Interviewer: The binder is an antibody Fv, and the target is a group-specific protein from Bacillaceae.

Target: MRFDEQPVTVDENVNVFAAIPEDGTVIGTATQEELQMAQELECRHLAHMRLMDSNIQIQGASYKELLQEYLEFETKSAEFWKAIYKRLDVPWEWILRIDLAHGYIYVINPFDDEVID

Starting design: VH: DVQLQESGPSLVKPSQTLSLTCSVTGDSIARGSWSWIRKFPGNRLEYMGYVNYRGKARYNPSLKSRISITRDTSKNQYYLDLNSVTTEDTATYYCANGPLDYWGQGTLVTVSA VL: DIVLTQSPATLSVTPGNSVSLSCRASQSVNKLLHWYQQKSHESPRLLIKFASESVSGIPSRFSGSGSGTDFTLSINSVETEDFGMYFCQQSIRQPYTFGGGTKLEIK

Predicted starting complex, target first:
């Protein structure tokens, strides 16, 4: 989720908490409601990707409906993550993911070099 | 549910390598991170390091030159090797998952001549 | 390394009374602060995760609060089974660190 995973502004919205935790750091546990919503959103995401990868021709009116469903998915995803960031009280710079098997909410740190001592 | 069990020798001579195994049941070590912690006499706990889902390890800098943490996903086991031990390494050793919410029962390792 | 300072070192309490244990971090740990109980000859037992989240199977008399650098574990109506060592632990920066512990003992 591009808009929810990274700061929108470069250089001008520096968070006072400068360091992102190590890659894979667990920072919270999803509630049962959050986990159910995450599973639903994942299913919808996979369905949209499958439709985009198919050989199915999309008519003009059907294309508008598909676009609206995709926009609804993006809106729900944004609201879902916004609520999680607020509940956990963490900076937007932290890229969060949910482990659907265990319910852990963890950080992705693309700048983390786990082999640097 | 998730269970961790330490195994290995309880007595190690100074200058030898301390080698421990953690056997995990109820979860796959191919996911997440897997940790070693020790408790010294006097109730001081020290986080030693972890191995992650990619097989990469990270160590407490105080131990970095002596410690190795590895895994074998086919056996669902991960391992601690601590080289060149001294009596100061006498401690109870625990394995635990990455978030430290599941711990093994602990194994006391005494380093003595 | 992030230093966690627990106070008091020893806390004597009569069963039935309530107590609070303090953990102070040398720098902000956000809410990534966890509380453990350890009784003699047992493994550490997670009581509270992420400063204030309850853990399944832990009595509701245990609760946690705080964020940043100052954290409190509260035990309402202490029971005889609660005596032992209590540790805080931070998970925001490697290496993870533990506090020196608070011993809860019968008065």

How does it sit, numbering each chain sequentially?

Designer: All structures and outcomes here are computed predictions, with no assay behind them. VL L32 and F50 lie against the target's V26 to G28 stretch, and VL E53 pairs with target R87. VH Y50 and R58 meet target E22, while VH D27 and D101 hydrogen-bond to target H102 and Y104.

Interviewer: The first round combines VL K49S and R93Y. Framework K49 hydrogen-bonds to target T29, and R93, in CDR-L3, grazes A19, I20 and P21. Is the pair likely to make the binder stickier?

Designer: Yes, likely stickier, and it becomes the reference. Y93 packs on target A19 and P21 and hydrogen-bonds to the A19 backbone. S49 makes no steady contact, and the bonds to H102 and Y104 drop out. A ring plausibly suits that nonpolar loop, but neither substitution can be credited alone.

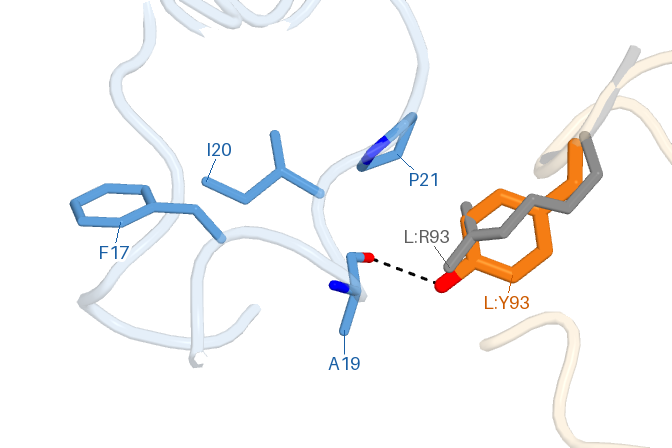
VL R93Y beside target A19, I20 and P21, with the old side chain gray, the new one orange and the target blue. Dashes in these pictures mark polar contacts in a single prediction; a bond that most other predictions lack is treated as absent in the text.

Interviewer: VH R58, in CDR-H2, forms a salt bridge with target E22, and VL F50, in CDR-L2, covers V26, I27 and G28. Suppose R58H and F50L come in together?

Designer: Binding would probably weaken greatly, so both are dropped. No reliable pose emerges, leaving no contacts to interpret. Losing a charge and a ring together may be too much.

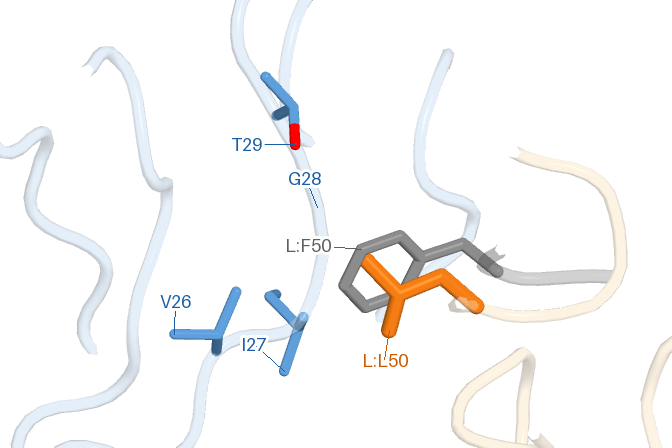
VL F50L with target V26 to T29.

Interviewer: How would binding shift with just VH R58K, at that same bridge to E22?

Designer: It would probably not shift, and arginine stays. Lysine keeps the bridge and packs on E22, so either long, positive side chain seems to serve.

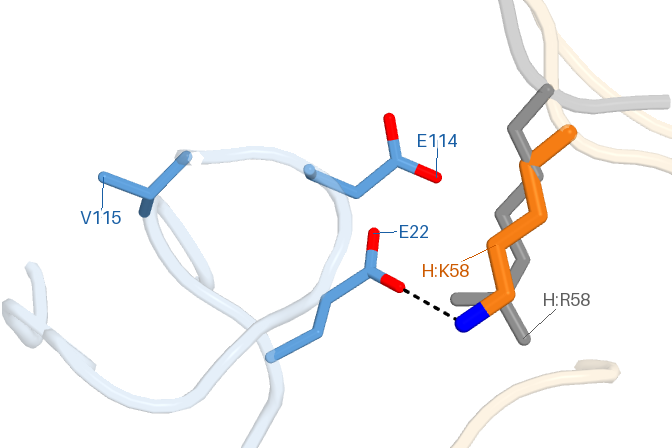
VH R58K with target E22, E114 and V115.

Interviewer: VL Q94, in CDR-L3, now only brushes target E22. Can Q94H be regarded as beneficial?

Designer: No, it is predicted to be inconsequential, so glutamine stays. Histidine packs on E22, but that contact apparently adds little.

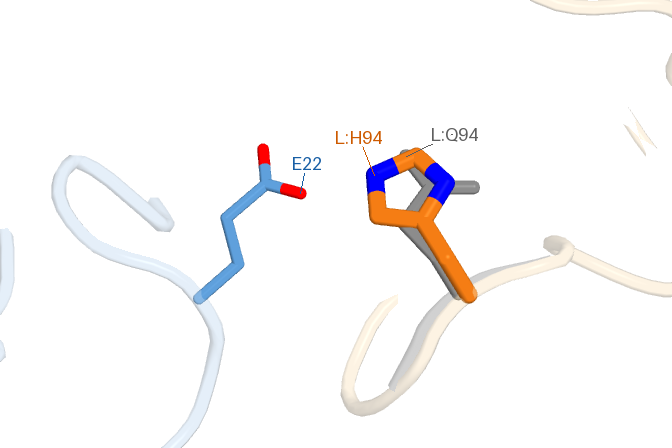
VL Q94H beside target E22.

Interviewer: Would VL F50L alone, replacing the ring over target V26 to G28, make the binder better?

Designer: Probably not; it looks worse, and F50 stays. Leucine keeps I27 and G28 but loses V26, although VL Q94 gains packing on E22. Glycine leaves the strand's backbone exposed, and a flat ring probably covers it better than a branched chain.

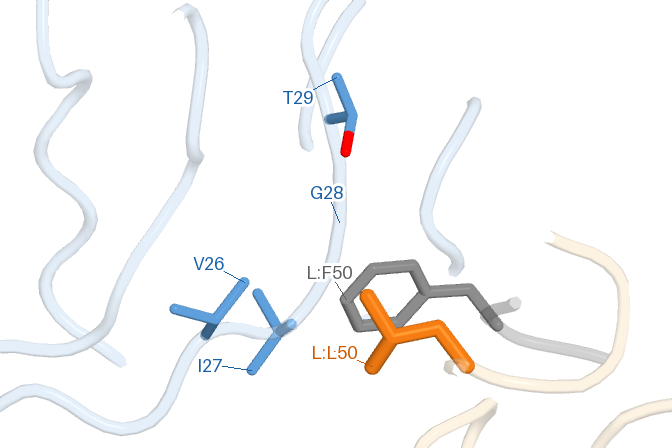
VL F50L against target V26, I27 and G28.

Interviewer: VL N30, in CDR-L1, hydrogen-bonds to the backbone of target D89. Is N30Q likely to make the binder stickier?

Designer: No, likely unchanged, and it isn't kept. The longer amide gives up that bond and packs on target W94, perhaps an even trade. The VH bonds to H102 and Y104 return without evident benefit.

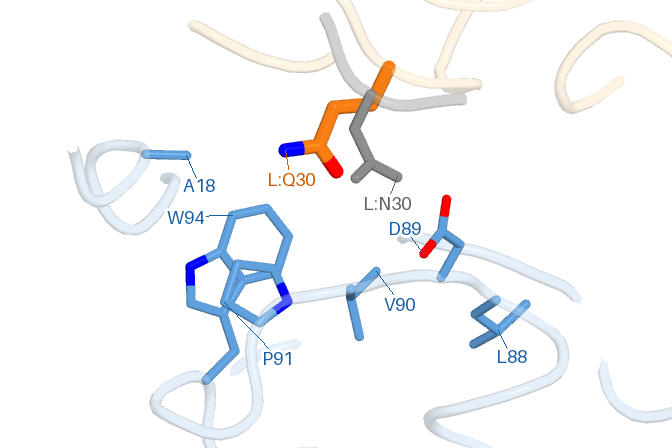
VL N30Q near target D89, V90, P91 and W94.

Interviewer: Suppose VH R58L and VL L32F are introduced. R58 bridges to target E22, and L32, in CDR-L1, rests on I27. What happens?

Designer: Binding would probably weaken, so the reference stands. L58 touches E22 without pairing charges, F32 reaches W94 as well as I27, and the pose moves. New salt bridges form to target D23 and D112, but VH Y50 loses E22 and VL N30 loses D89. The missing charge, the added bulk or both could be responsible.

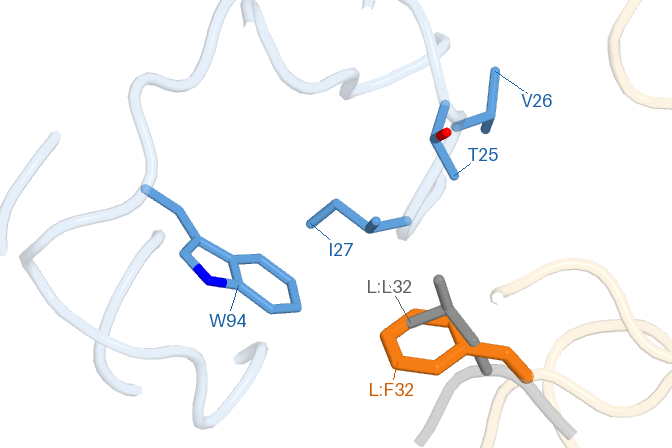
VL L32F with target T25, V26, I27 and W94.

Interviewer: How would binding shift with VL L32V, at the same contact with I27?

Designer: It would probably strengthen, and this becomes the reference. Valine still packs on I27. Elsewhere, VH N52 and R54 gain hydrogen bonds to target E114, and VL N30 packs on V90. The smaller side chain may let the surrounding loops settle more snugly.

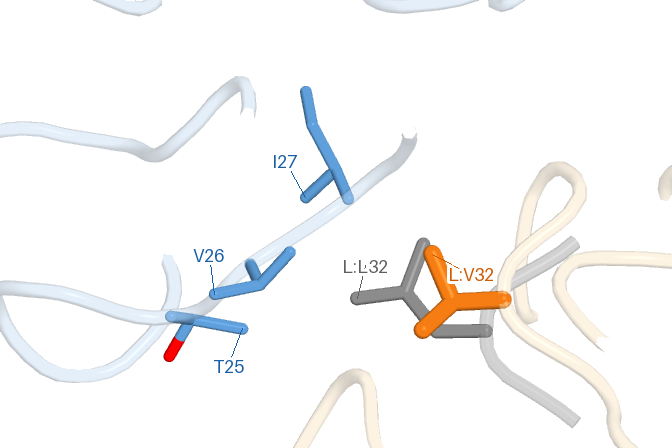
VL L32V with target T25, V26 and I27.

Interviewer: VL I92, in CDR-L3, lies against target P21 and W94. Can I92L be regarded as beneficial?

Designer: No, the prediction makes it inconsequential, and isoleucine stays. Leucine touches the same residues, suggesting that this nonpolar spot accepts either branching pattern.

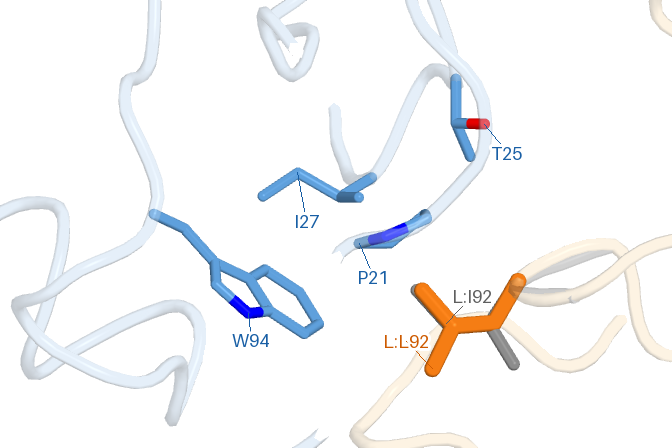
VL I92L with target P21 and W94.

Interviewer: Would VL V32F, replacing the valine on target I27, make the binder better?

Designer: Probably not; it looks far worse, so valine stays. The ring adds W94, but the pose moves again. VH gains bonds to target D23 and Y104 while losing its hydrogen bonds to E114 and the packing of R58 on E22. With valine ahead of leucine and phenylalanine well behind, space here seems tight.

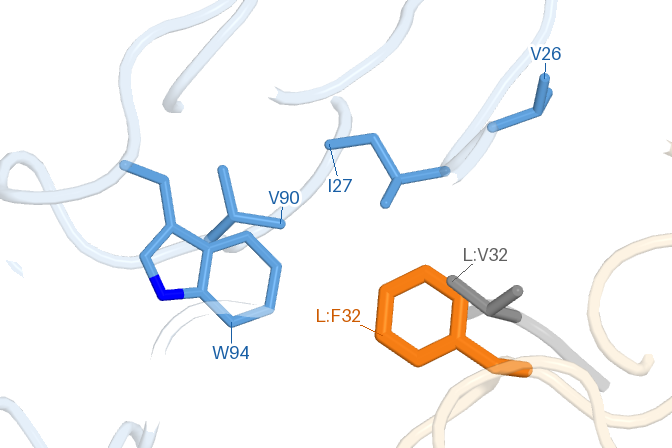
VL V32F among target V26, I27, V90 and W94.

Interviewer: VL N30 now touches target V90 as well as bonding to the D89 backbone. Is N30Y likely to make the binder stickier?

Designer: Yes, likely stickier, and it is the new reference. Tyrosine gives up the bond but spreads across V90, P91 and W94, while neighbouring VL K31 gains a hydrogen bond to the backbone of target R87. Covering that hydrophobic patch probably outweighs the lost polar contact.

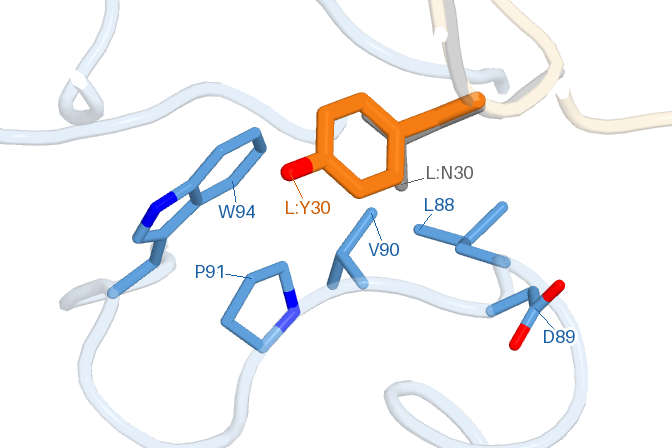
VL N30Y near target D89, V90, P91 and W94.

Interviewer: Suppose VL Y30E replaces that ring on V90, P91 and W94. What happens to binding?

Designer: It would probably weaken sharply, and Y30 stays. Glutamate only skims those residues, A18 and D89, and VH K56 loses its packing on target E114. A carboxylate is presumably ill suited to a greasy patch beside the acidic D89.

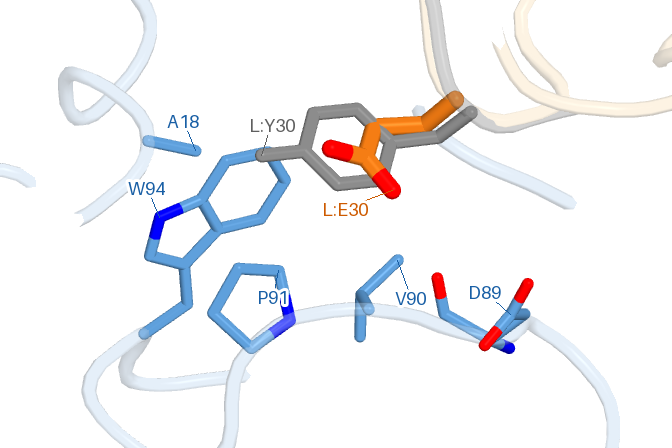
VL Y30E with target A18, D89, V90, P91 and W94.

Interviewer: VL Y93 packs on target A19 and P21 and bonds to the A19 backbone. How would binding shift with Y93F?

Designer: It would probably not shift, so tyrosine remains. Phenylalanine loses the hydrogen bond but keeps the packing, which suggests the ring matters more than the hydroxyl.

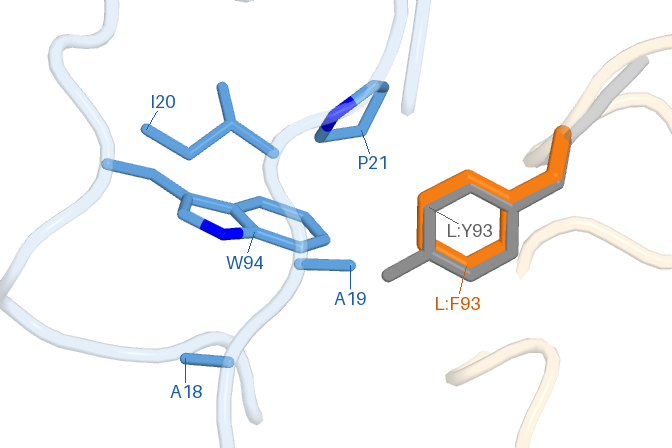
VL Y93F beside target A19, I20 and P21.

Interviewer: Can VL F50H, on the target's V26 to G28 stretch, be regarded as beneficial?

Designer: No, it is predicted to be inconsequential, and F50 is retained. Histidine covers all three residues and hydrogen-bonds to the V26 backbone. VL E53 and Q94 gain contacts, while K31 loses its bond to target R87. Since histidine holds up where leucine doesn't, flat shape may count for more than hydrophobicity.

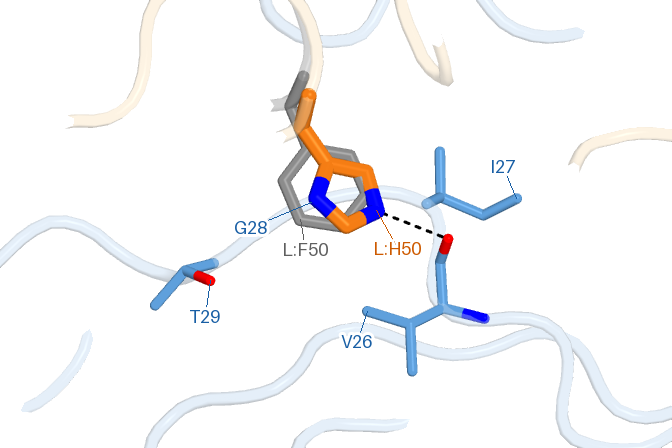
VL F50H against target V26, I27 and G28.

Interviewer: Would VL Y30F, at the contact with target V90, P91 and W94, make the binder better?

Designer: Probably not; it looks unchanged, so tyrosine stays. Phenylalanine covers the same patch plus A18, while VH K56 loses its contact with E114. This hydroxyl also appears dispensable.

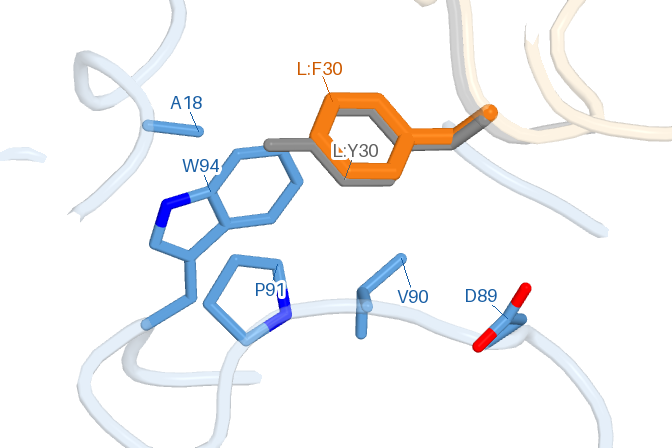
VL Y30F with target A18, V90, P91 and W94.

Interviewer: Which design comes out best overall?

Designer: The one carrying VL N30Y, L32V, K49S and R93Y, with VH unchanged. It is predicted to bind far better than the start, and its interface is modelled with confidence.

Final design: VH: DVQLQESGPSLVKPSQTLSLTCSVTGDSIARGSWSWIRKFPGNRLEYMGYVNYRGKARYNPSLKSRISITRDTSKNQYYLDLNSVTTEDTATYYCANGPLDYWGQGTLVTVSA VL: DIVLTQSPATLSVTPGNSVSLSCRASQSVYKVLHWYQQKSHESPRLLISFASESVSGIPSRFSGSGSGTDFTLSINSVETEDFGMYFCQQSIYQPYTFGGGTKLEIK

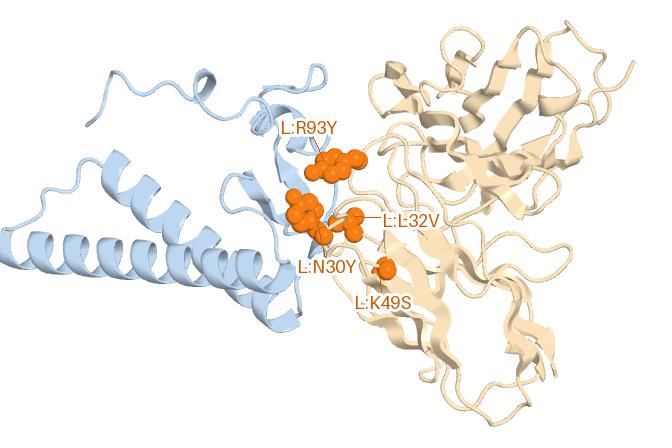
The whole final complex, with the target pale blue, the binder pale orange and the side chains that differ from the start as orange spheres.

Interviewer: What does this target want from a binder?

Designer: The predictions favor rings on its nonpolar surfaces: tyrosine or phenylalanine at VL 30 for target V90, P91 and W94, either of those at VL 93 for A19 and P21, and phenylalanine or histidine at VL 50 for V26 to G28. They favor a small valine at VL 32 against I27, and accept isoleucine or leucine at VL 92 against P21 and W94.

VH meets the acidic residues. Arginine or lysine at VH 58 pairs with target E22, supported by Y50, while N52 and K56 contact E114. At the VL edge, K31 and E53 hydrogen-bond to target R87 and T29, though these supporting residues go untested.

The predictions argue against a bulky ring at VL 32, a negative charge at VL 30 and leucine at VL 50. Removing the charge at VH 58 also looks risky, but it only occurs alongside other substitutions, so its own cost is uncertain.